# Shaping a minibinder against a metal-binding protein

The target is a metal-binding protein with the sequence: MNLPNCKKPCKDCPFRKDSLKGWLGENRMIEILNQHSFVCHKNKKLQCAGFMIIKGNESSFVSLAKTLNVETKLTGHELIFENKNDCINHHKNK

The starting minibinder has the sequence: SPNSPAALEQKRRLKRFANMVLKEKGLAGAIDKEVQKRMNESVGEFLIELKKIVEKVLEAAAAAN

Every structure and binding effect described here is computed rather than measured.

## The middle of helix 3

Step 1 is V43I, and my guess from the predictions is that it strengthens binding. The binder's valine grazes target S37 and Q47, and isoleucine, one carbon larger, also reaches target V39. Over on helix 1, binder Q10 gains a hydrogen bond to the backbone of target K45, so the benefit may be partly indirect. This variant becomes the reference, the design on which new mutations are built and judged.

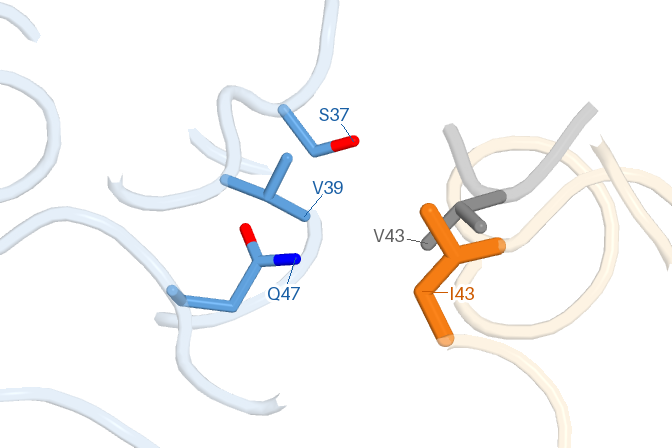
V43I beside target S37, V39 and Q47, with the old side chain in gray, the new one in orange and target residues in blue. Only one of the repeated predictions is pictured each time, with dashes for its possible hydrogen bonds; the text follows the consensus of the predictions, so the two can differ.

In step 2, according to the structural model, I48Y decreases binding. Isoleucine rests against target H36, whereas tyrosine leaves it and only brushes target S60. The ring seems to give up a useful contact for little return, even though binder A18 now meets target L68. I48 stays.

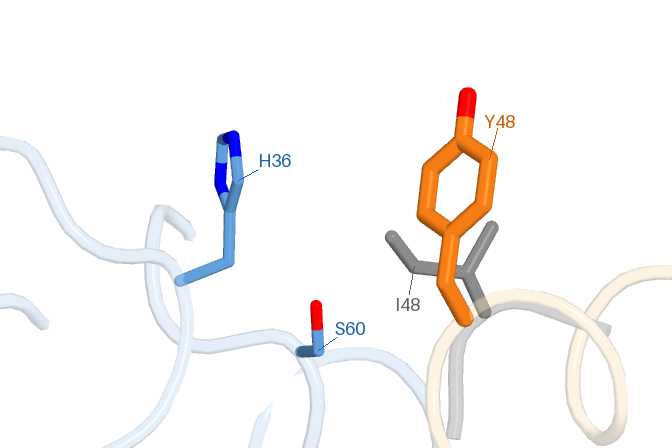
I48Y with target H36 and S60.

## Helix 1 near target P4 and K45

The way I read the prediction for step 3, E9Q is a non-event for binding. Glutamate and glutamine are similar in length and both lie against target K45, suggesting that the charge contributes little in this design. The reference keeps E9.

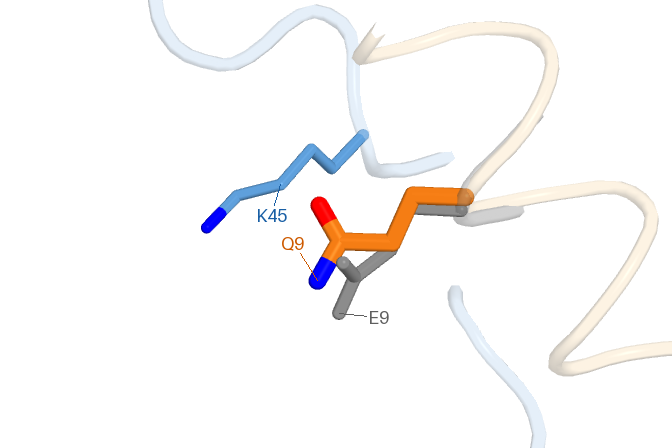
E9Q next to target K45.

For step 4's variant, R13E with M20K, predicted binding improves. Binder position 13 still touches target P4, and position 20 still touches target M1. What appears is a salt bridge between binder E9 and target K45. Removing a positive arginine one helical turn from E9 may free that glutamate to pair with the target, but neither mutation is tested alone. Both enter the reference.

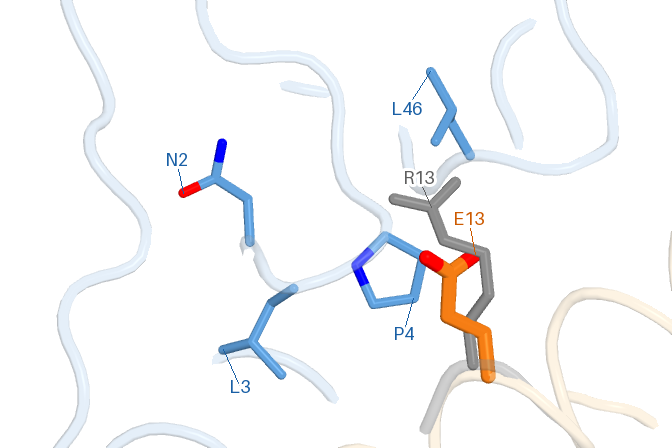
R13E among target N2, L3, P4 and L46.

With E9D included in step 5, the binder is expected to underperform the reference. Aspartate preserves both the packing and the salt bridge with target K45, so the contacts do not explain the loss. Perhaps the shorter side chain makes the same pairing with poorer geometry. E9 is retained.

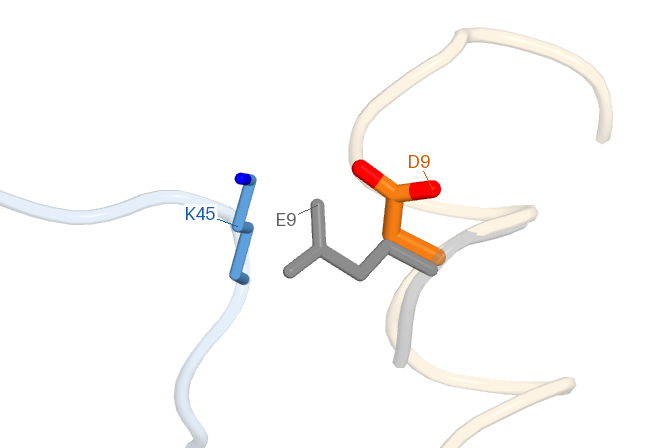
E9D next to target K45.

## Both helices along the binding face

Step 6, L47V: a much worse binder in the model. Leucine leans on target F61, while valine touches target S60, F61 and L64. Meanwhile, binder A6 loses target K45, E9 loses its salt bridge, and Q10 loses its hydrogen bond to target Q47. The shorter side chain may draw helix 3 inward at the expense of helix 1, so touching more neighbours need not mean fitting better. L47 stays.

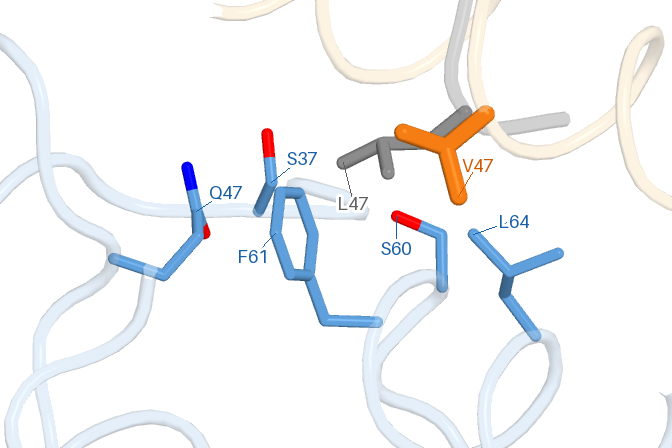
L47V with target S60, F61 and L64.

In step 7, my guess from the model is that E55R weakens binding sharply. Both side chains merely skim target T67, and the only contact lost is between binder A6 and target K45. The charge reversal may matter, but the contacts leave so large an effect unexplained. The mutation is dropped.

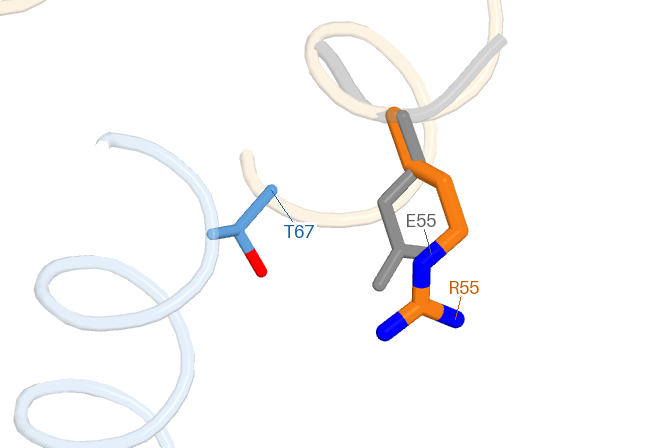
E55R beside target T67.

According to the structural model, Q10D in step 8 greatly decreases binding. Glutamine sits against target P4 and K45 and hydrogen bonds to target Q47 and the K45 backbone. Aspartate holds no lasting contact, plausibly because it is shorter and its charged side chain cannot donate a hydrogen bond. Binder A6 also leaves target K44 and K45, and the E9 salt bridge breaks. A new contact from binder V21 to target V70 does not compensate, and Q10 remains.

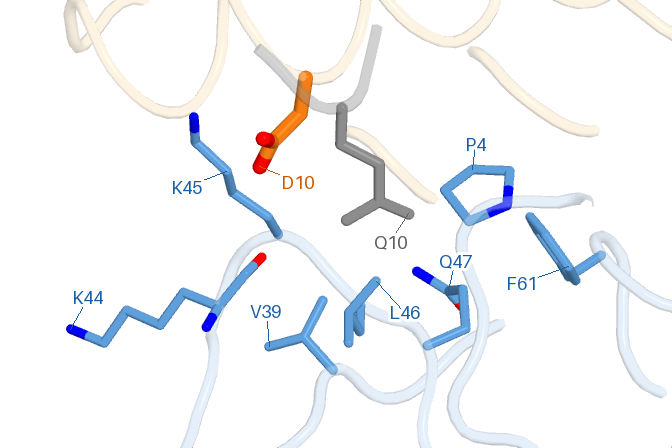
Q10D with target P4, K44, K45 and Q47.

As I see it, step 9's pairing of K20I and I48V is a large loss for predicted binding. Binder I20 still meets target M1, but V48 loses target H36 without finding another partner. Target P4 gains binder F17 and loses Q10, while binder A6 parts from target K44 and K45. Losing H36 echoes step 2, although either mutation could be responsible. Neither is kept.

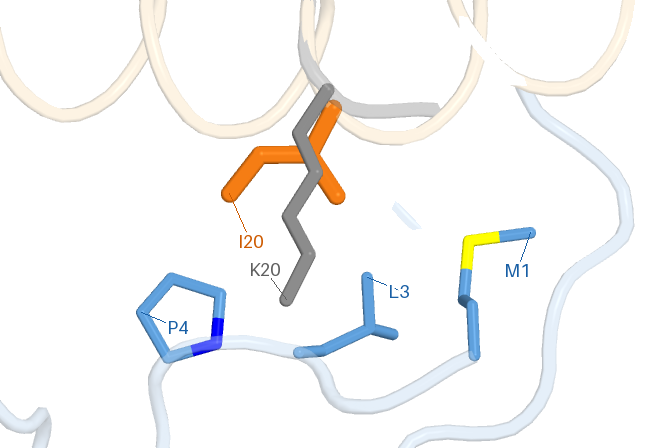
K20I near target M1, L3 and P4, with the old binder laid onto the new pose.

For the L47Y variant of step 10, modelled binding deteriorates severely. Tyrosine trades target F61 for contact with target S60 and a hydrogen bond to S63, and the binder shifts. Binder F17 picks up target P4 and L64, and binder E24 reaches target M1, but the A6 contacts and E9 salt bridge disappear. With valine also faring poorly, this site seems to prefer leucine's size and shape. The reference is unchanged.

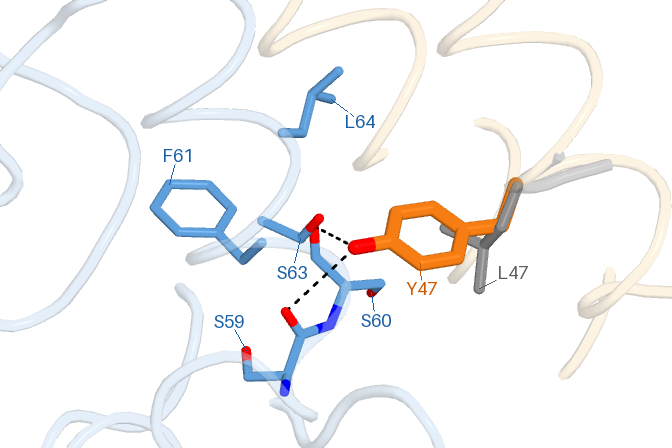
L47Y near target S60, F61 and S63, with the old binder laid onto the new pose.

## The target's N-terminus

With F17V included in step 11, the binder is predicted to outbind the reference by a wide margin. Phenylalanine spreads across target M1, N2, L3 and V70, whereas valine touches only M1 and L3. A smaller footprint does not itself explain the gain. One possibility is that the ring crowds this end of the target, while valine offers a compact nonpolar surface to the methionine and leucine there. F17V joins the reference.

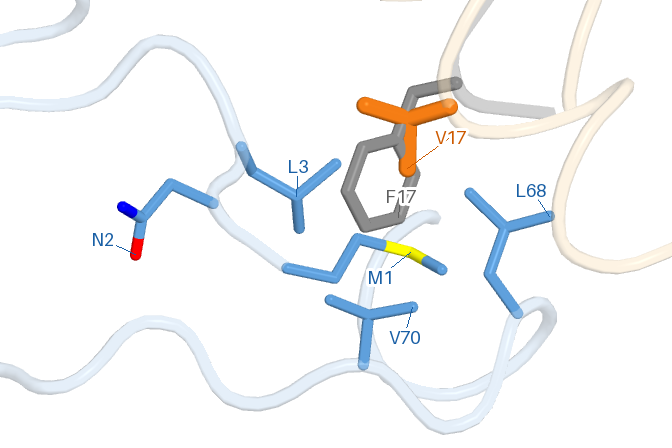
F17V among target M1, N2, L3 and V70.

## The target's loops and its S60 to L68 helix

Step 12, I48N: essentially no change in computed binding. Asparagine gives up target H36 but hydrogen bonds to target S60. Binder L47 also gains S60, while binder A18 loses target L68. Unlike tyrosine or valine, asparagine appears to replace the lost contact with something of similar worth. The reference keeps I48.

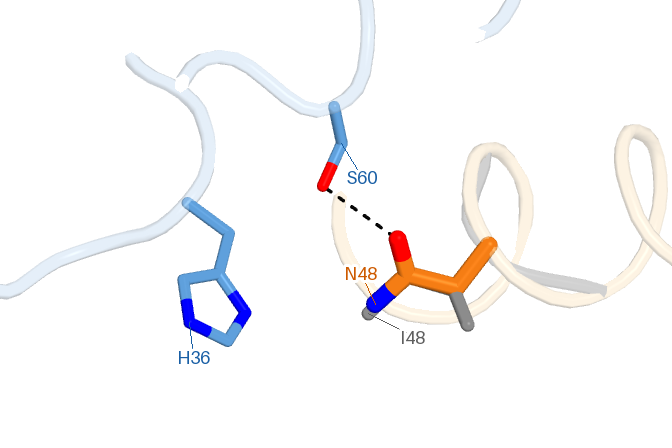
I48N with target H36 and S60.

Step 13 combines E13R and L47S, and my guess from the computation is that they weaken binding drastically. In the reference, E13 meets target P4 and L47 meets target F61, but the variant cannot be placed reliably on the target. A small polar serine would be a poor partner for F61, and arginine undoes part of step 4. Their effects cannot be separated, and both are discarded.

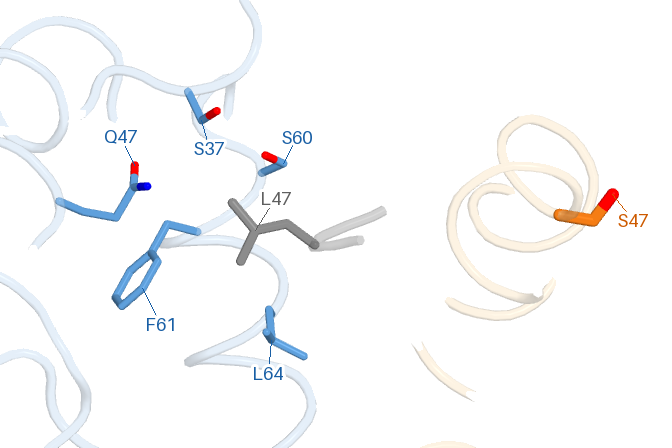
L47S near target S60, F61 and L64, with the variant laid onto the earlier design's pose.

According to the structural model, A6Y in step 14 leaves binding about the same. Tyrosine lies against target K44 and K45, as alanine does, while binder A18 loses target L68. This position seems to have room for a ring without rewarding it, and A6 stays.

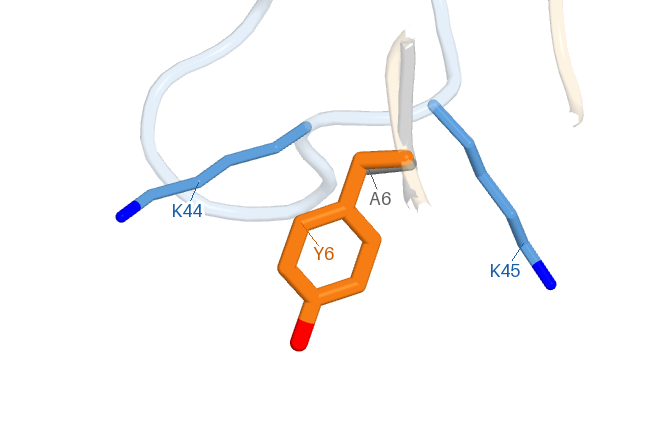
A6Y beside target K44 and K45.

The way I read step 15, K51S with L58A is a heavy loss for predicted binding. Binder K51 lies along target S63 and L64, whereas serine only grazes target L64 and T67. Alanine loses L58's faint touch on target T67. The binder moves, bringing its L47 onto target L64 but loosening its Q10, L14 and A18 from target K45, F61 and L68, respectively. Shortening both side chains may remove support for helix 3, and neither mutation is kept.

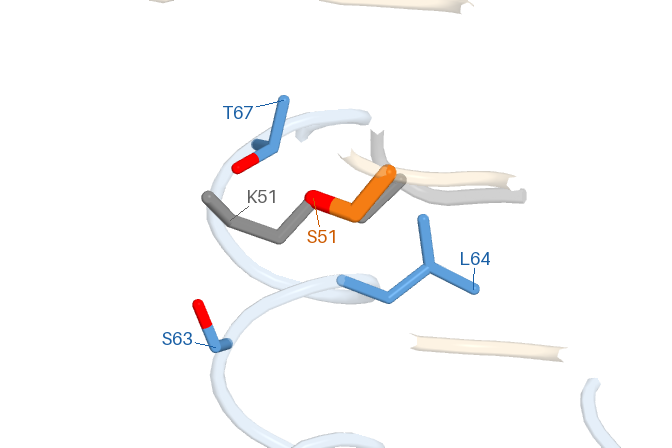
K51S with target S63, L64 and T67.

## Around target M1 and T67

For the V17E variant of step 16, computed binding deteriorates steeply. Valine nestles against target M1 and L3, but with glutamate the model finds no trustworthy arrangement of the complex. Placing a charge against these nonpolar side chains is probably costly, because it must shed water without gaining a partner. V17 remains.

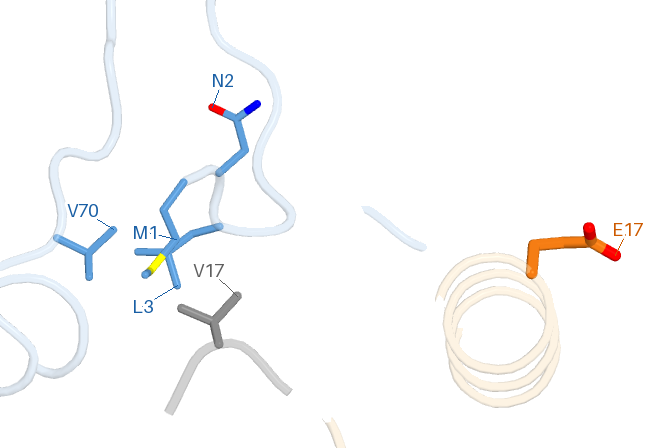
V17E near target M1, N2, L3 and V70, with the variant laid onto the earlier design's pose.

With V21I included in step 17, the binder is expected to track the reference closely. Isoleucine keeps target M1 and exchanges target L68 for V70. That looks like an even trade between hydrophobic contacts, and the mutation is not carried forward.

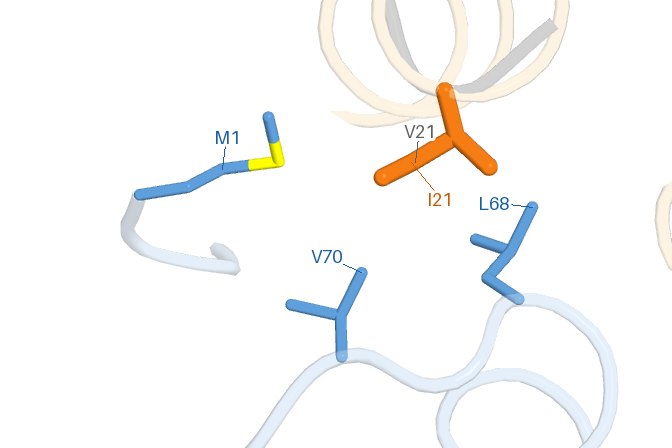
V21I among target M1, L68 and V70.

Step 18, K51H: no appreciable change in predicted binding. Histidine preserves the contacts with target S63 and L64 and adds packing and a hydrogen bond at target T67. However, binder V54 loses T67, which may cancel the benefit. K51 stays.

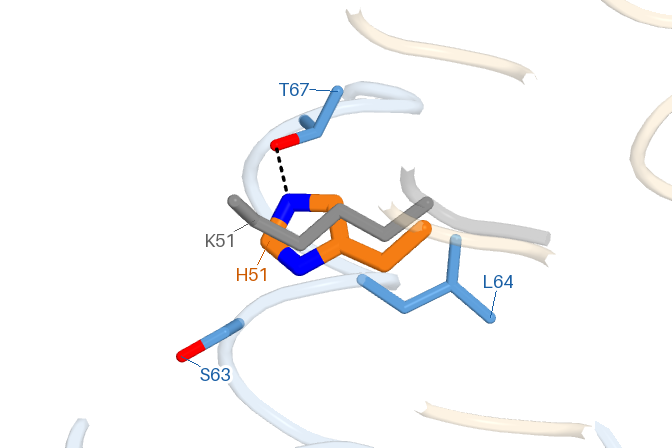
K51H with target S63, L64 and T67.

## Helix 1 facing target P4 and F61

Step 19 pairs Q10M with L14I, and my guess from the model is that they weaken binding greatly. Methionine cannot reproduce glutamine's hydrogen bonds to target K45 and Q47, and it finds no stable contact. Binder L14 spans target P4 and F61, but isoleucine only brushes target L68. The binder repositions, with its G44 backbone hydrogen bonding to target S37 and its L47 meeting target S60. The result is consistent with Q10's importance in step 8, though L14I may contribute too. Neither mutation is kept.

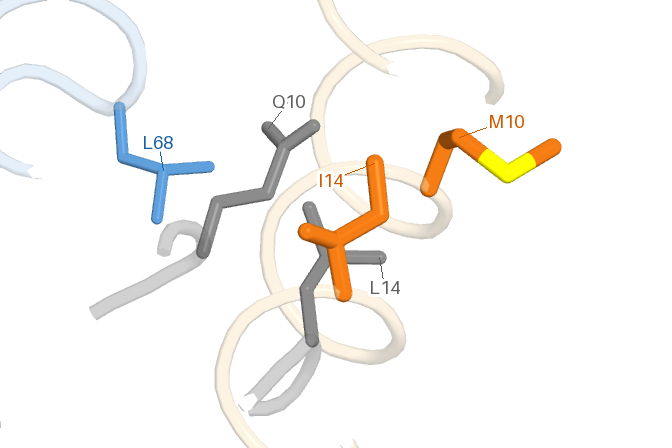
Q10M and L14I with target L68, the old binder laid onto the new pose.

## The whole interface

The best design is the reference from step 11, carrying V43I, R13E, M20K and F17V. It is predicted to bind far better than the starting design, and its interface is modelled with confidence.

Its sequence is: SPNSPAALEQKRELKRVANKVLKEKGLAGAIDKEVQKRMNESIGEFLIELKKIVEKVLEAAAAAN

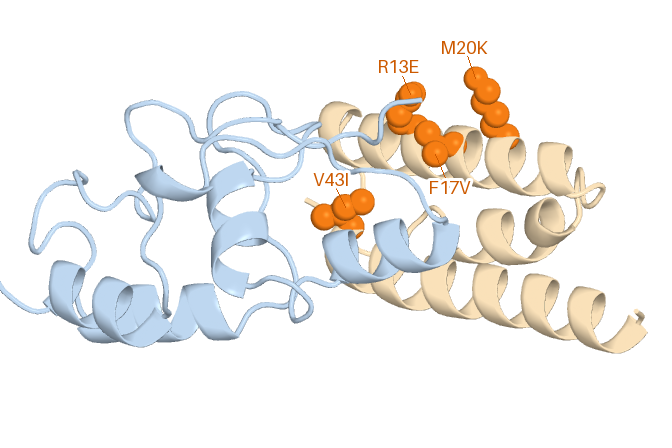
The final complex, with the target in pale blue, the binder in pale orange and the side chains changed from the start as orange spheres.

On binder helix 1, the predictions favor polar side chains with enough reach for the target's K45 loop. Glutamine at 10 hydrogen bonds to target K45 and Q47, and glutamate at 9 fares better than aspartate as the salt-bridge partner of K45. Further along, they favor nonpolar side chains: compact valine at 17 against target M1 and L3, and valine or isoleucine at 21. Leucine at 14 spans target P4 and F61, though it is never changed alone. Binder E13 and K20 are supported as a pair.

On helix 3, they favor isoleucine at 43 and leucine at 47 against target F61. Position 48 accepts either isoleucine touching target H36 or asparagine bonding to target S60, and position 51 accepts lysine or histidine reaching target S63 and L64.

The predictions argue against a large ring or a negative charge at binder position 17, losing the amide at 10, shrinking or enlarging L47, tyrosine at 48, arginine at 55, and trimming 51 and 58 together. Several of these mutations disturb contacts on the other helix, so a favorable side chain is one that fits its own site while leaving both helices seated on the target.